Substitutions in a minibinder against a Thermococcus HEPN domain-containing protein

The target was a HEPN domain-containing protein from Thermococcus.

Target sequence, possibly a single domain: MVRVLVYPGDTLAAMVAEARWRKEQVEEVPTLLEYIERELQVARDTAFSLSARGEKENAAYWTGYADALEDLLKKIERREVRA

Starting binder sequence: MSKKAKKRLESIIKWAEKKLKNVPKSSPSYKNIKRYIKEFKRELKKGGKKGSKRAIYALAHILMLLQAHDRTPEAAEYIVNALEFLMEENKKLN

Predicted complex (target, then binder):
Amino acid sequence: MVRVLVYPGDTLAAMVAEARWRKEQVEEVPTLLEYIERELQVARDTAFSLSARGEKENAAYWTGYADALEDLLKKIERREVRA
Amino acid sequence: MSKKAKKRLESIIKWAEKKLKNVPKSSPSYKNIKRYIKEFKRELKKGGKKGSKRAIYALAHILMLLQAHDRTPEAAEYIVNALEFLMEENKKLN
Repeated sequence: MVRVLVYPGDTLAAMVAEARWRKEQVEEVPTLLEYIERELQVARDTAFSLSARGEKENAAYWTGYADALEDLLKKIERREVRA
Repeated sequence: MSKKAKKRLESIIKWAEKKLKNVPKSSPSYKNIKRYIKEFKRELKKGGKKGSKRAIYALAHILMLLQAHDRTPEAAEYIVNALEFLMEENKKLN
């Protein structure tokens, strides 16, 4: 399960735990497709968490990023571009 | 806070300021990071227990926001090490 991004107001211990988990997720160099899939999942989870916290402008940024990644992924899957 | 610790905090803020150049100015994160940088500098100058703890938290928030925009292993390692340092310094101030 992809962890949700930690935001202001959380304890230092929570921020350390989140940062450690994120470091574990990026220890290997991914393929382009793996990178896009990971970024899409992170962007969606981030947008959801921000929206739930009432951070609408920041949530919209991550939603737009996720939509762009999803469009790219679909073009790859449909063989409209080569990965 | 020790002179050594303060010097390390200033090194971390310099690193963060360099990384801010890679965050789109249109992002709400860009504005938030700039606000936290101002807060960090103000609270570090005030000093004392309260100022030092507030500076530490401001810097921690900067690092968390930067992590969202830089997912490289190099940045991840730097940020983990920096946050661990901040957590230990914050404990010393209790």

All structures and binding effects described here were computed, and however reasonable they seem, none was measured.

Trial 1, Y36W, was predicted to be tolerated. Neither tyrosine nor the larger tryptophan held a steady target contact from this position in the binder's second helix. The starting design remained the baseline.

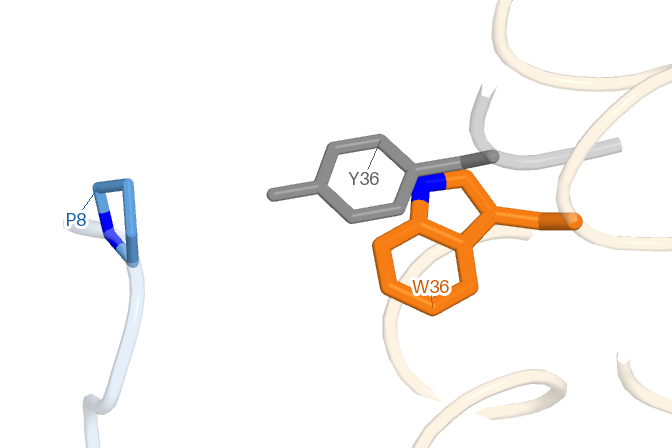
Y36W is shown near target Pro8, with the old side chain in gray, the new one in orange and the target in blue. In every panel, a dashed line is a polar contact in that particular model; the description keeps to bonds found in a majority of the models.

Trial 2, I56H, left predicted binding about the same and was not kept. Ile56, in the binder's third helix, lay against target Leu12, whereas the more polar histidine only grazed it. That hydrophobic contact apparently contributed little.

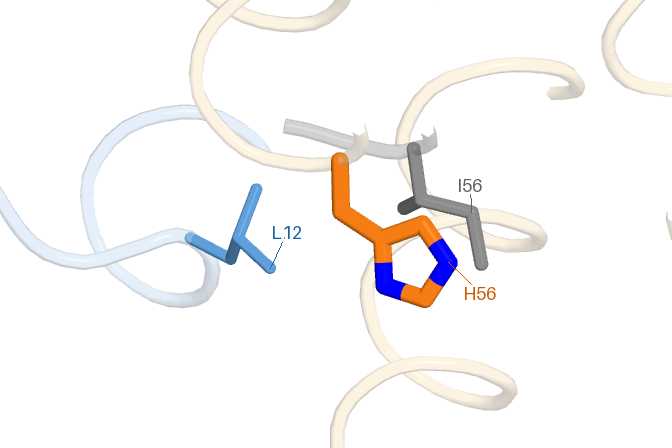
I56H is shown beside target Leu12.

In trial 3, A76L was computed to be neutral and was not adopted. Ala76, in the binder's fourth helix, rested against target Lys23. The variant could not be placed reliably on the target, so whether the bulkier leucine fitted there remained uncertain.

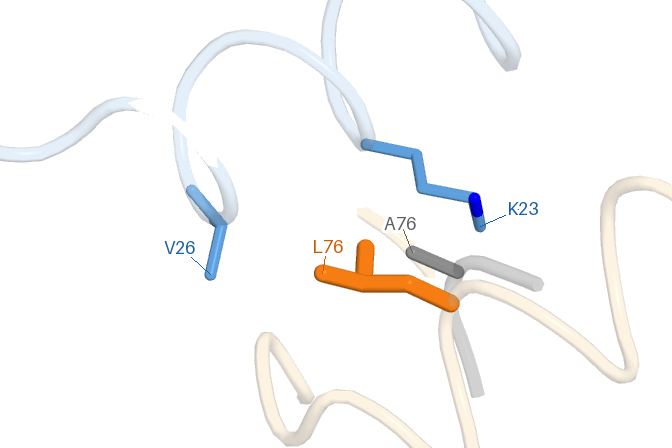
A76L is shown with target Lys23 and Val26.

Trial 4, S27L+A68W, made little difference to predicted binding. Binder loop residue Ser27 had contacted target Tyr61, while leucine only brushed target Tyr35, Glu39, Trp62 and Tyr65. In the third helix, Ala68 had sat against target Trp62, but tryptophan met target Arg22 and Arg38 instead. The binder shifted, perhaps to accommodate the large ring, and neither substitution was retained.

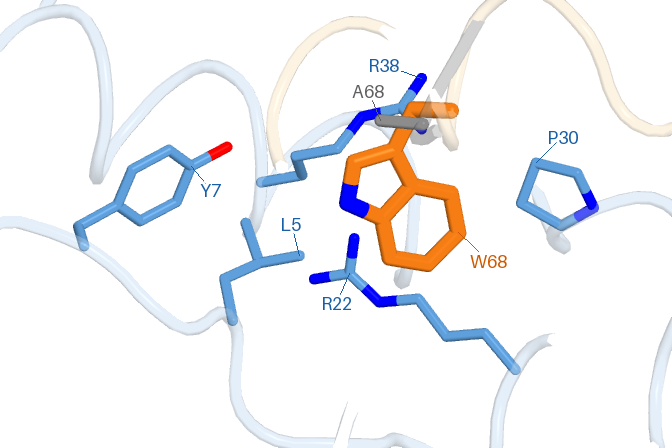
A68W is shown near target Arg22 and Arg38, with the old binder superimposed on the new pose.

Trial 5, N32T+R71H, was predicted to improve binding greatly and became the baseline. Asn32, in the binder's second helix, had no steady partner, whereas threonine lay against target Glu55 and hydrogen-bonded to both it and Asn58. Binder loop residue Arg71 had only skimmed target Val26, Glu39 and Val42, while histidine formed a hydrogen bond to that glutamate.

Elsewhere, binder Ser29 and Tyr36 gained hydrogen bonds to target Trp62 and Arg53, respectively, and binder Arg35 gained a salt bridge to target Glu55. The second helix seemed to have settled against a polar patch, although the benefit could not be assigned to either substitution alone.

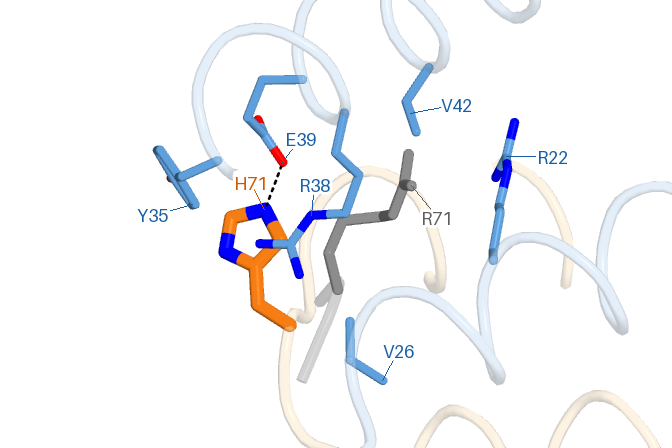
R71H is shown with target Val26, Tyr35, Glu39 and Val42.

Trial 6, A75S, was predicted to be tolerated, and the baseline stayed as it was. This fourth-helix position had no lasting target contact before or after, so the added hydroxyl found no partner across the interface.

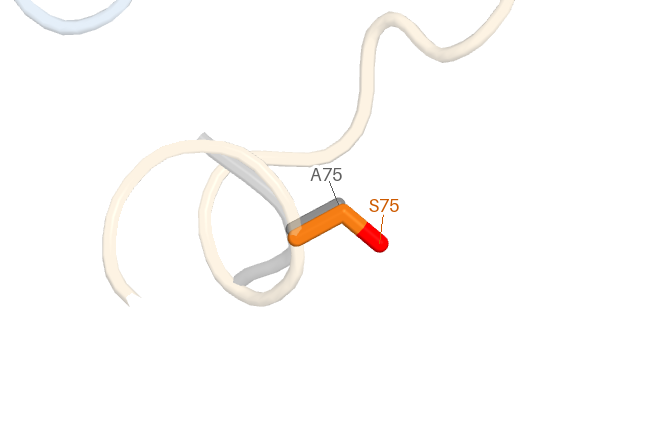
A75S is shown with no target residue close enough to draw.

In trial 7, A68Q was computed to be strongly unfavorable. Glutamine gave up the alanine's contact with target Trp62 and made no steady replacement. Binder Ser29 also lost its hydrogen bonds to target Asn58 and Trp62, and binder Pro28 left target Glu57. A longer, polar side chain probably fitted poorly where a methyl group had met the aromatic ring.

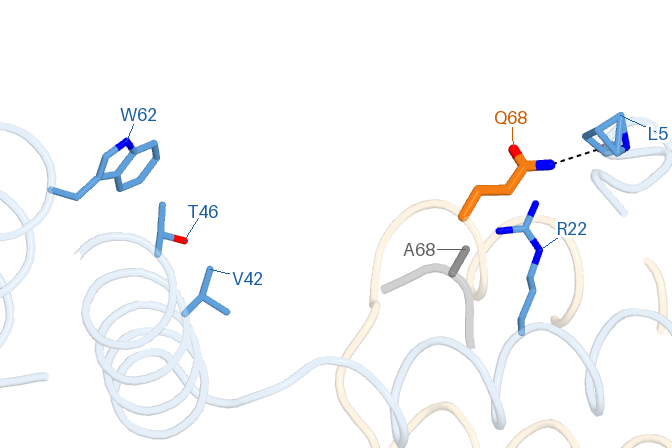
A68Q is shown among target Arg22, Val42, Thr46 and Trp62.

Trial 8, V80D, gave a much poorer predicted binder. Val80, in the binder's fourth helix, had nestled against target Ala19, Arg20 and Lys23, and the variant had no dependable pose. Although the basic neighbors might seem to invite an acid, valine probably used the nonpolar stems of their side chains, where burying a carboxylate would be costly.

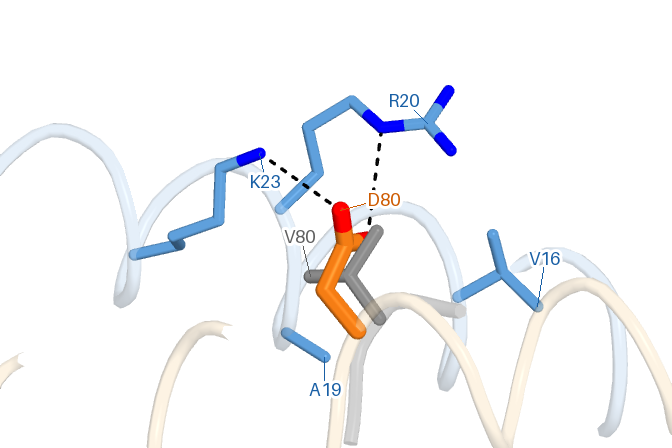
V80D is shown with target Val16, Ala19, Arg20 and Lys23.

Trial 9, A68G, was predicted to be severely damaging. Removing the methyl group ended the contact with target Trp62. Also lost were the hydrogen bonds from binder Thr32 to target Glu55 and from the binder's Met64 backbone to target Arg22, along with binder Tyr57's contact with target Met15. Glycine may have both left a gap and loosened the helix.

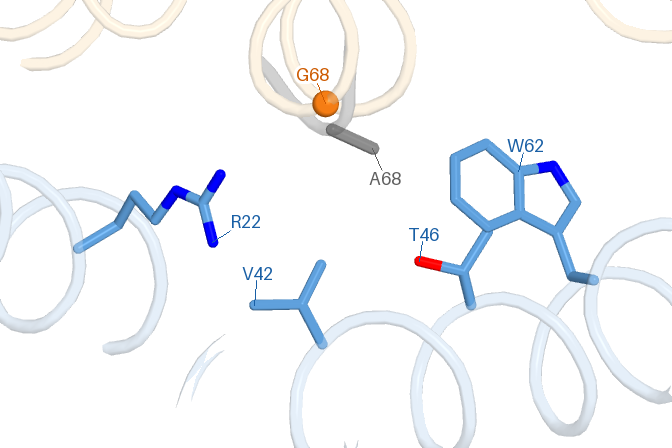
A68G is shown with target Arg22, Val42, Thr46 and Trp62.

In trial 10, H71L was computed to be neutral, and histidine was retained. Leucine exchanged the hydrogen bond to target Glu39 for packing against target Arg22 and Val26. Nonpolar contact apparently compensated for the polar interaction at this loop position.

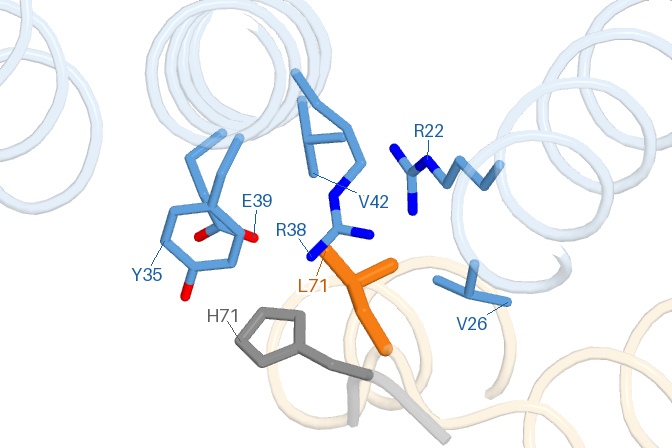
H71L is shown near target Arg22, Val26 and Glu39.

Trial 11, P28D, was predicted to impair binding sharply. Pro28, at the start of the binder's second helix, had lain against target Glu57, Asn58 and Tyr61, while aspartate held no steady contact. Binder Ser29 lost its hydrogen bonds to target Asn58 and Trp62, as did binder Thr32 to target Glu55, although binder Gln67 gained one to target Arg22. Losing the rigid ring and placing an acid near target Glu57 may both have contributed.

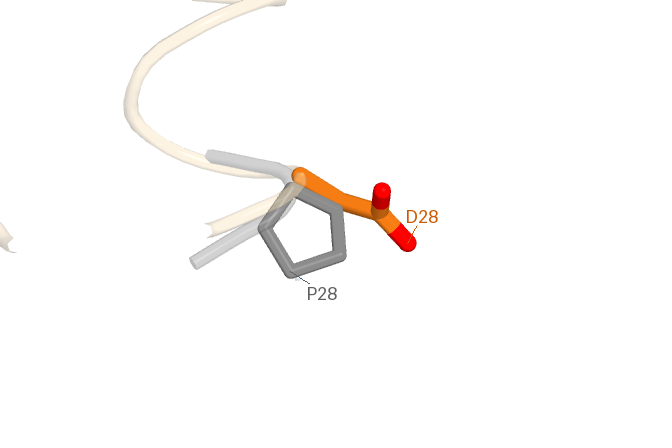
P28D is shown with the old binder laid onto the new pose and no target residue within drawing range.

Trial 12, T32H+A60F, was computed to be highly unfavorable. Binder Thr32 had hydrogen-bonded to target Glu55 and Asn58, and Ala60, in the third helix, had touched target Met15. Rings in place of these small side chains could have crowded the interface, but without a reliable pose or separate trials, the cause stayed unresolved.

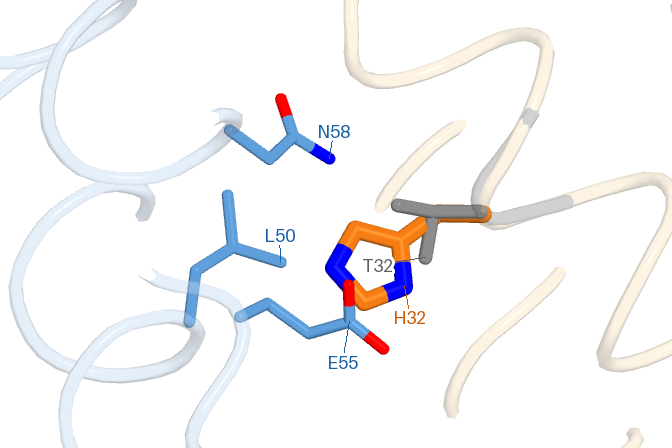
T32H is shown near target Leu50, Glu55 and Asn58, with the variant laid onto the earlier design's pose.

Trial 13, H61Q+Q67S, produced a poorer predicted binder. In the binder's third helix, His61 had contacted target Asp10, Met15 and Arg53, hydrogen-bonding to the arginine, and glutamine kept only Met15. Binder Gln67 had lain against target Ala19 and Arg22 and hydrogen-bonded to the Ala19 backbone, whereas the shorter serine bonded to Arg22.

The second helix also rearranged its contacts. Binder Pro28 moved from target Glu57 and Asn58 to Trp62 and Tyr65, binder Thr32 gained a hydrogen bond to target Trp62, and binder Ser29 lost its bond to target Asn58. The new contacts apparently did not repay the losses, though neither substitution could be singled out.

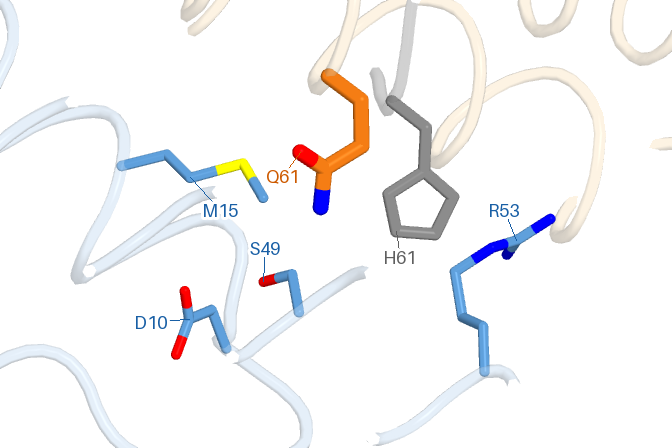
H61Q is shown with target Asp10, Met15, Ser49 and Arg53.

In trial 14, P28L+A60V was predicted to be very damaging. Binder Pro28 had fitted against target Glu57, Asn58 and Tyr61, and binder Ala60 against target Met15, but no trustworthy pose emerged for their replacements. Both remained nonpolar, suggesting a problem of size or backbone shape at one or both sites.

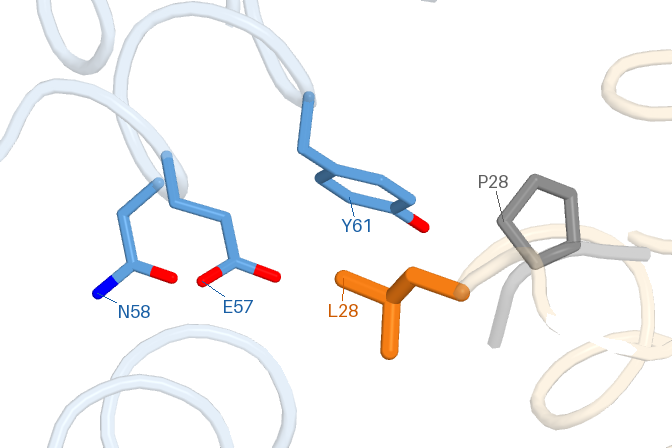
P28L is shown beside target Glu57, Asn58 and Tyr61.

Trial 15, H71V, gave a far poorer predicted binder. Valine lost the hydrogen bond to target Glu39 and scarcely reached target Val26. Binder Pro28 also separated from target Glu57 and Asn58, and binder Ser29 lost its bond to that asparagine. Since leucine had been tolerated, the likely problem was that the shorter, beta-branched valine could not supply replacement packing.

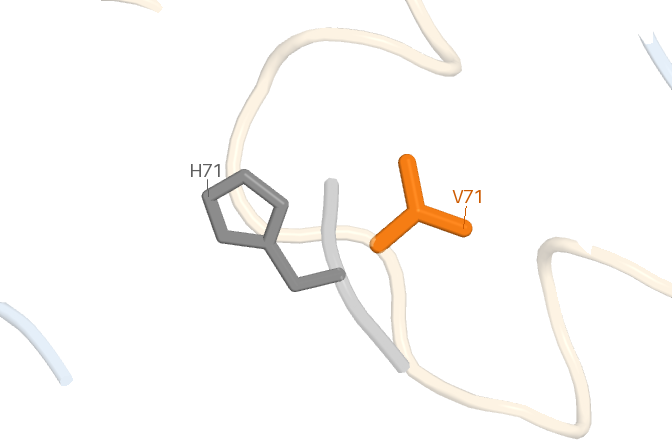
H71V is shown with the old binder superimposed on the new pose and no target residue near enough to draw.

Trial 16, M87A, was computed to be favorable and joined the baseline. Met87, in the binder's fourth helix, had contacted target Leu12, Ala13 and Val16, while alanine made only glancing contact with Leu12 and Val16. The contacts did not explain the gain, though alanine's strong helix preference or relief of crowding might have helped.

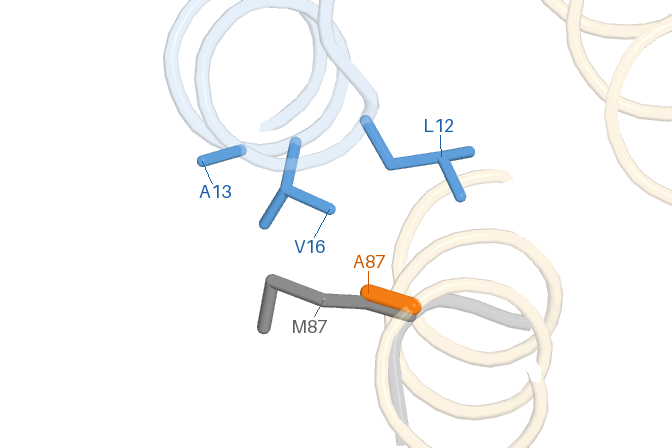
M87A is shown with target Leu12, Ala13 and Val16.

In trial 17, I13L was predicted to impair binding. Neither side chain steadily touched the target from the binder's first helix. Even so, binder His61 and Pro73 lost contact with target Met15 and Val26, respectively, and the binder's Met64 backbone lost its hydrogen bond to target Arg22. The altered branching may have disturbed internal packing that supported the interface.

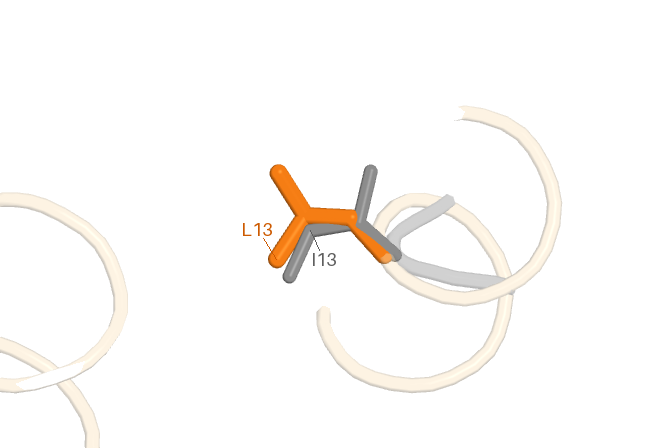
I13L is shown with no target residue within drawing range.

Trial 18, M64E+L65E, was computed to be strongly unfavorable. In the binder's third helix, Met64 had rested against target Met15 and Glu18, with its backbone bonded to target Arg22, and Leu65 had met target Leu50. The variant could not be positioned with confidence. Adjacent carboxylates probably suited this largely nonpolar packing poorly, and target Glu18 may have added repulsion, but their individual effects were not separated.

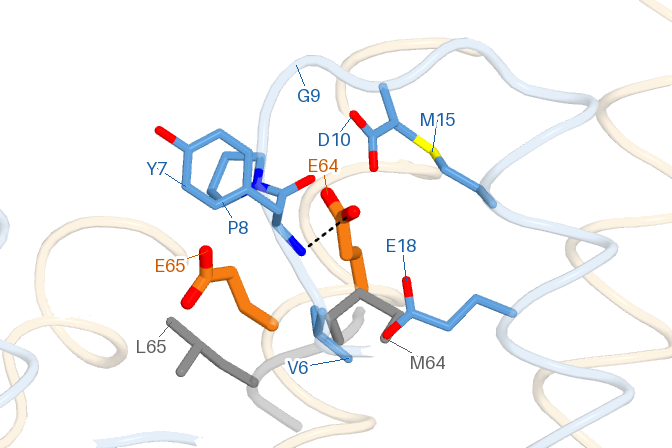
M64E+L65E is shown near target Asp10, Met15 and Glu18.

Trial 19, Y57D, was predicted to be advantageous and became the baseline. Tyr57, in the binder's third helix, had leaned against target Leu12 and Met15. Aspartate instead formed a salt bridge to target Arg53, and the binder's own Glu39 gained a bridge to the same arginine. Pairing with this positive charge apparently outweighed the lost aromatic packing.

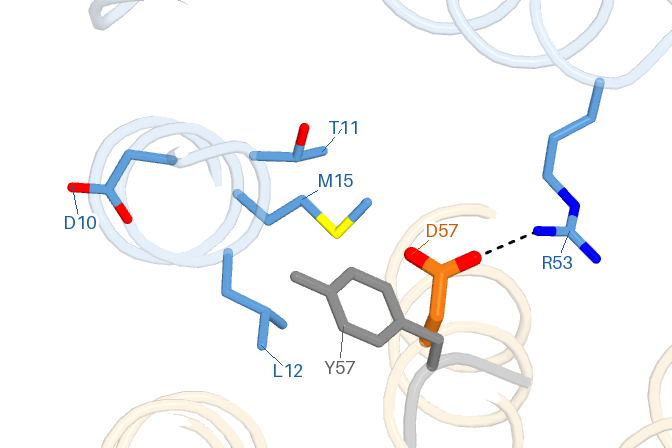
Y57D is shown with target Leu12, Met15 and Arg53.

The best design carried N32T+Y57D+R71H+M87A and was a far better predicted binder than the starting design, with a confidently modelled interface.

Final binder sequence: MSKKAKKRLESIIKWAEKKLKNVPKSSPSYKTIKRYIKEFKRELKKGGKKGSKRAIDALAHILMLLQAHDHTPEAAEYIVNALEFLAEENKKLN

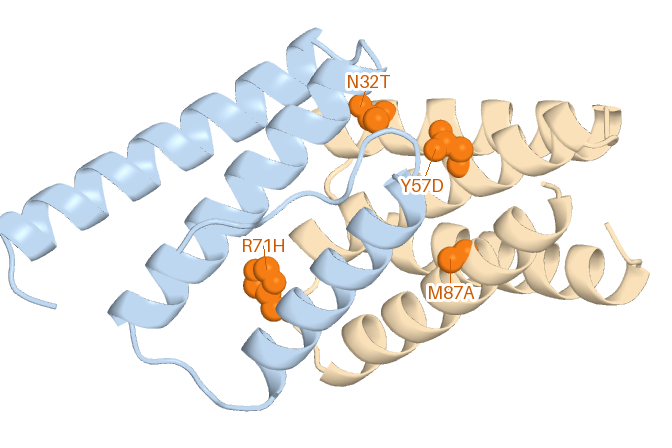
The whole final complex is shown with the target in pale blue, the binder in pale orange and side chains that differ from the start as orange spheres.

The predictions favored a binder with well-matched polar partners around a closely fitting center. Binder Ser29, Thr32 and Arg35 supplied small hydroxyl groups and a positive charge to the patch formed by target Glu55, Asn58 and Trp62. Target Arg53 was served by the binder's acidic Asp57 and Glu39 and hydrogen-bonding Tyr36, and target Arg20 by binder Glu84. Binder position 71 suited either histidine reaching target Glu39 or leucine lying against target Arg22 and Val26.

For packing, the predictions favored compact binder residues: Pro28 against target Asn58 and Tyr61, Ala68 against target Trp62, and Val80 against target Ala19, Arg20 and Lys23. Alanine was also preferred to methionine at binder position 87. Paired substitutions gave less direct support for keeping binder Ala60 small, Met64 and Leu65 nonpolar, and His61 and Gln67 unchanged. The changes to avoid in the binder, by these predictions, were aspartate at 28 or 80, glutamates at 64 and 65 together, glycine or glutamine at 68, valine at 71, and even the conservative leucine at 13, outside the interface.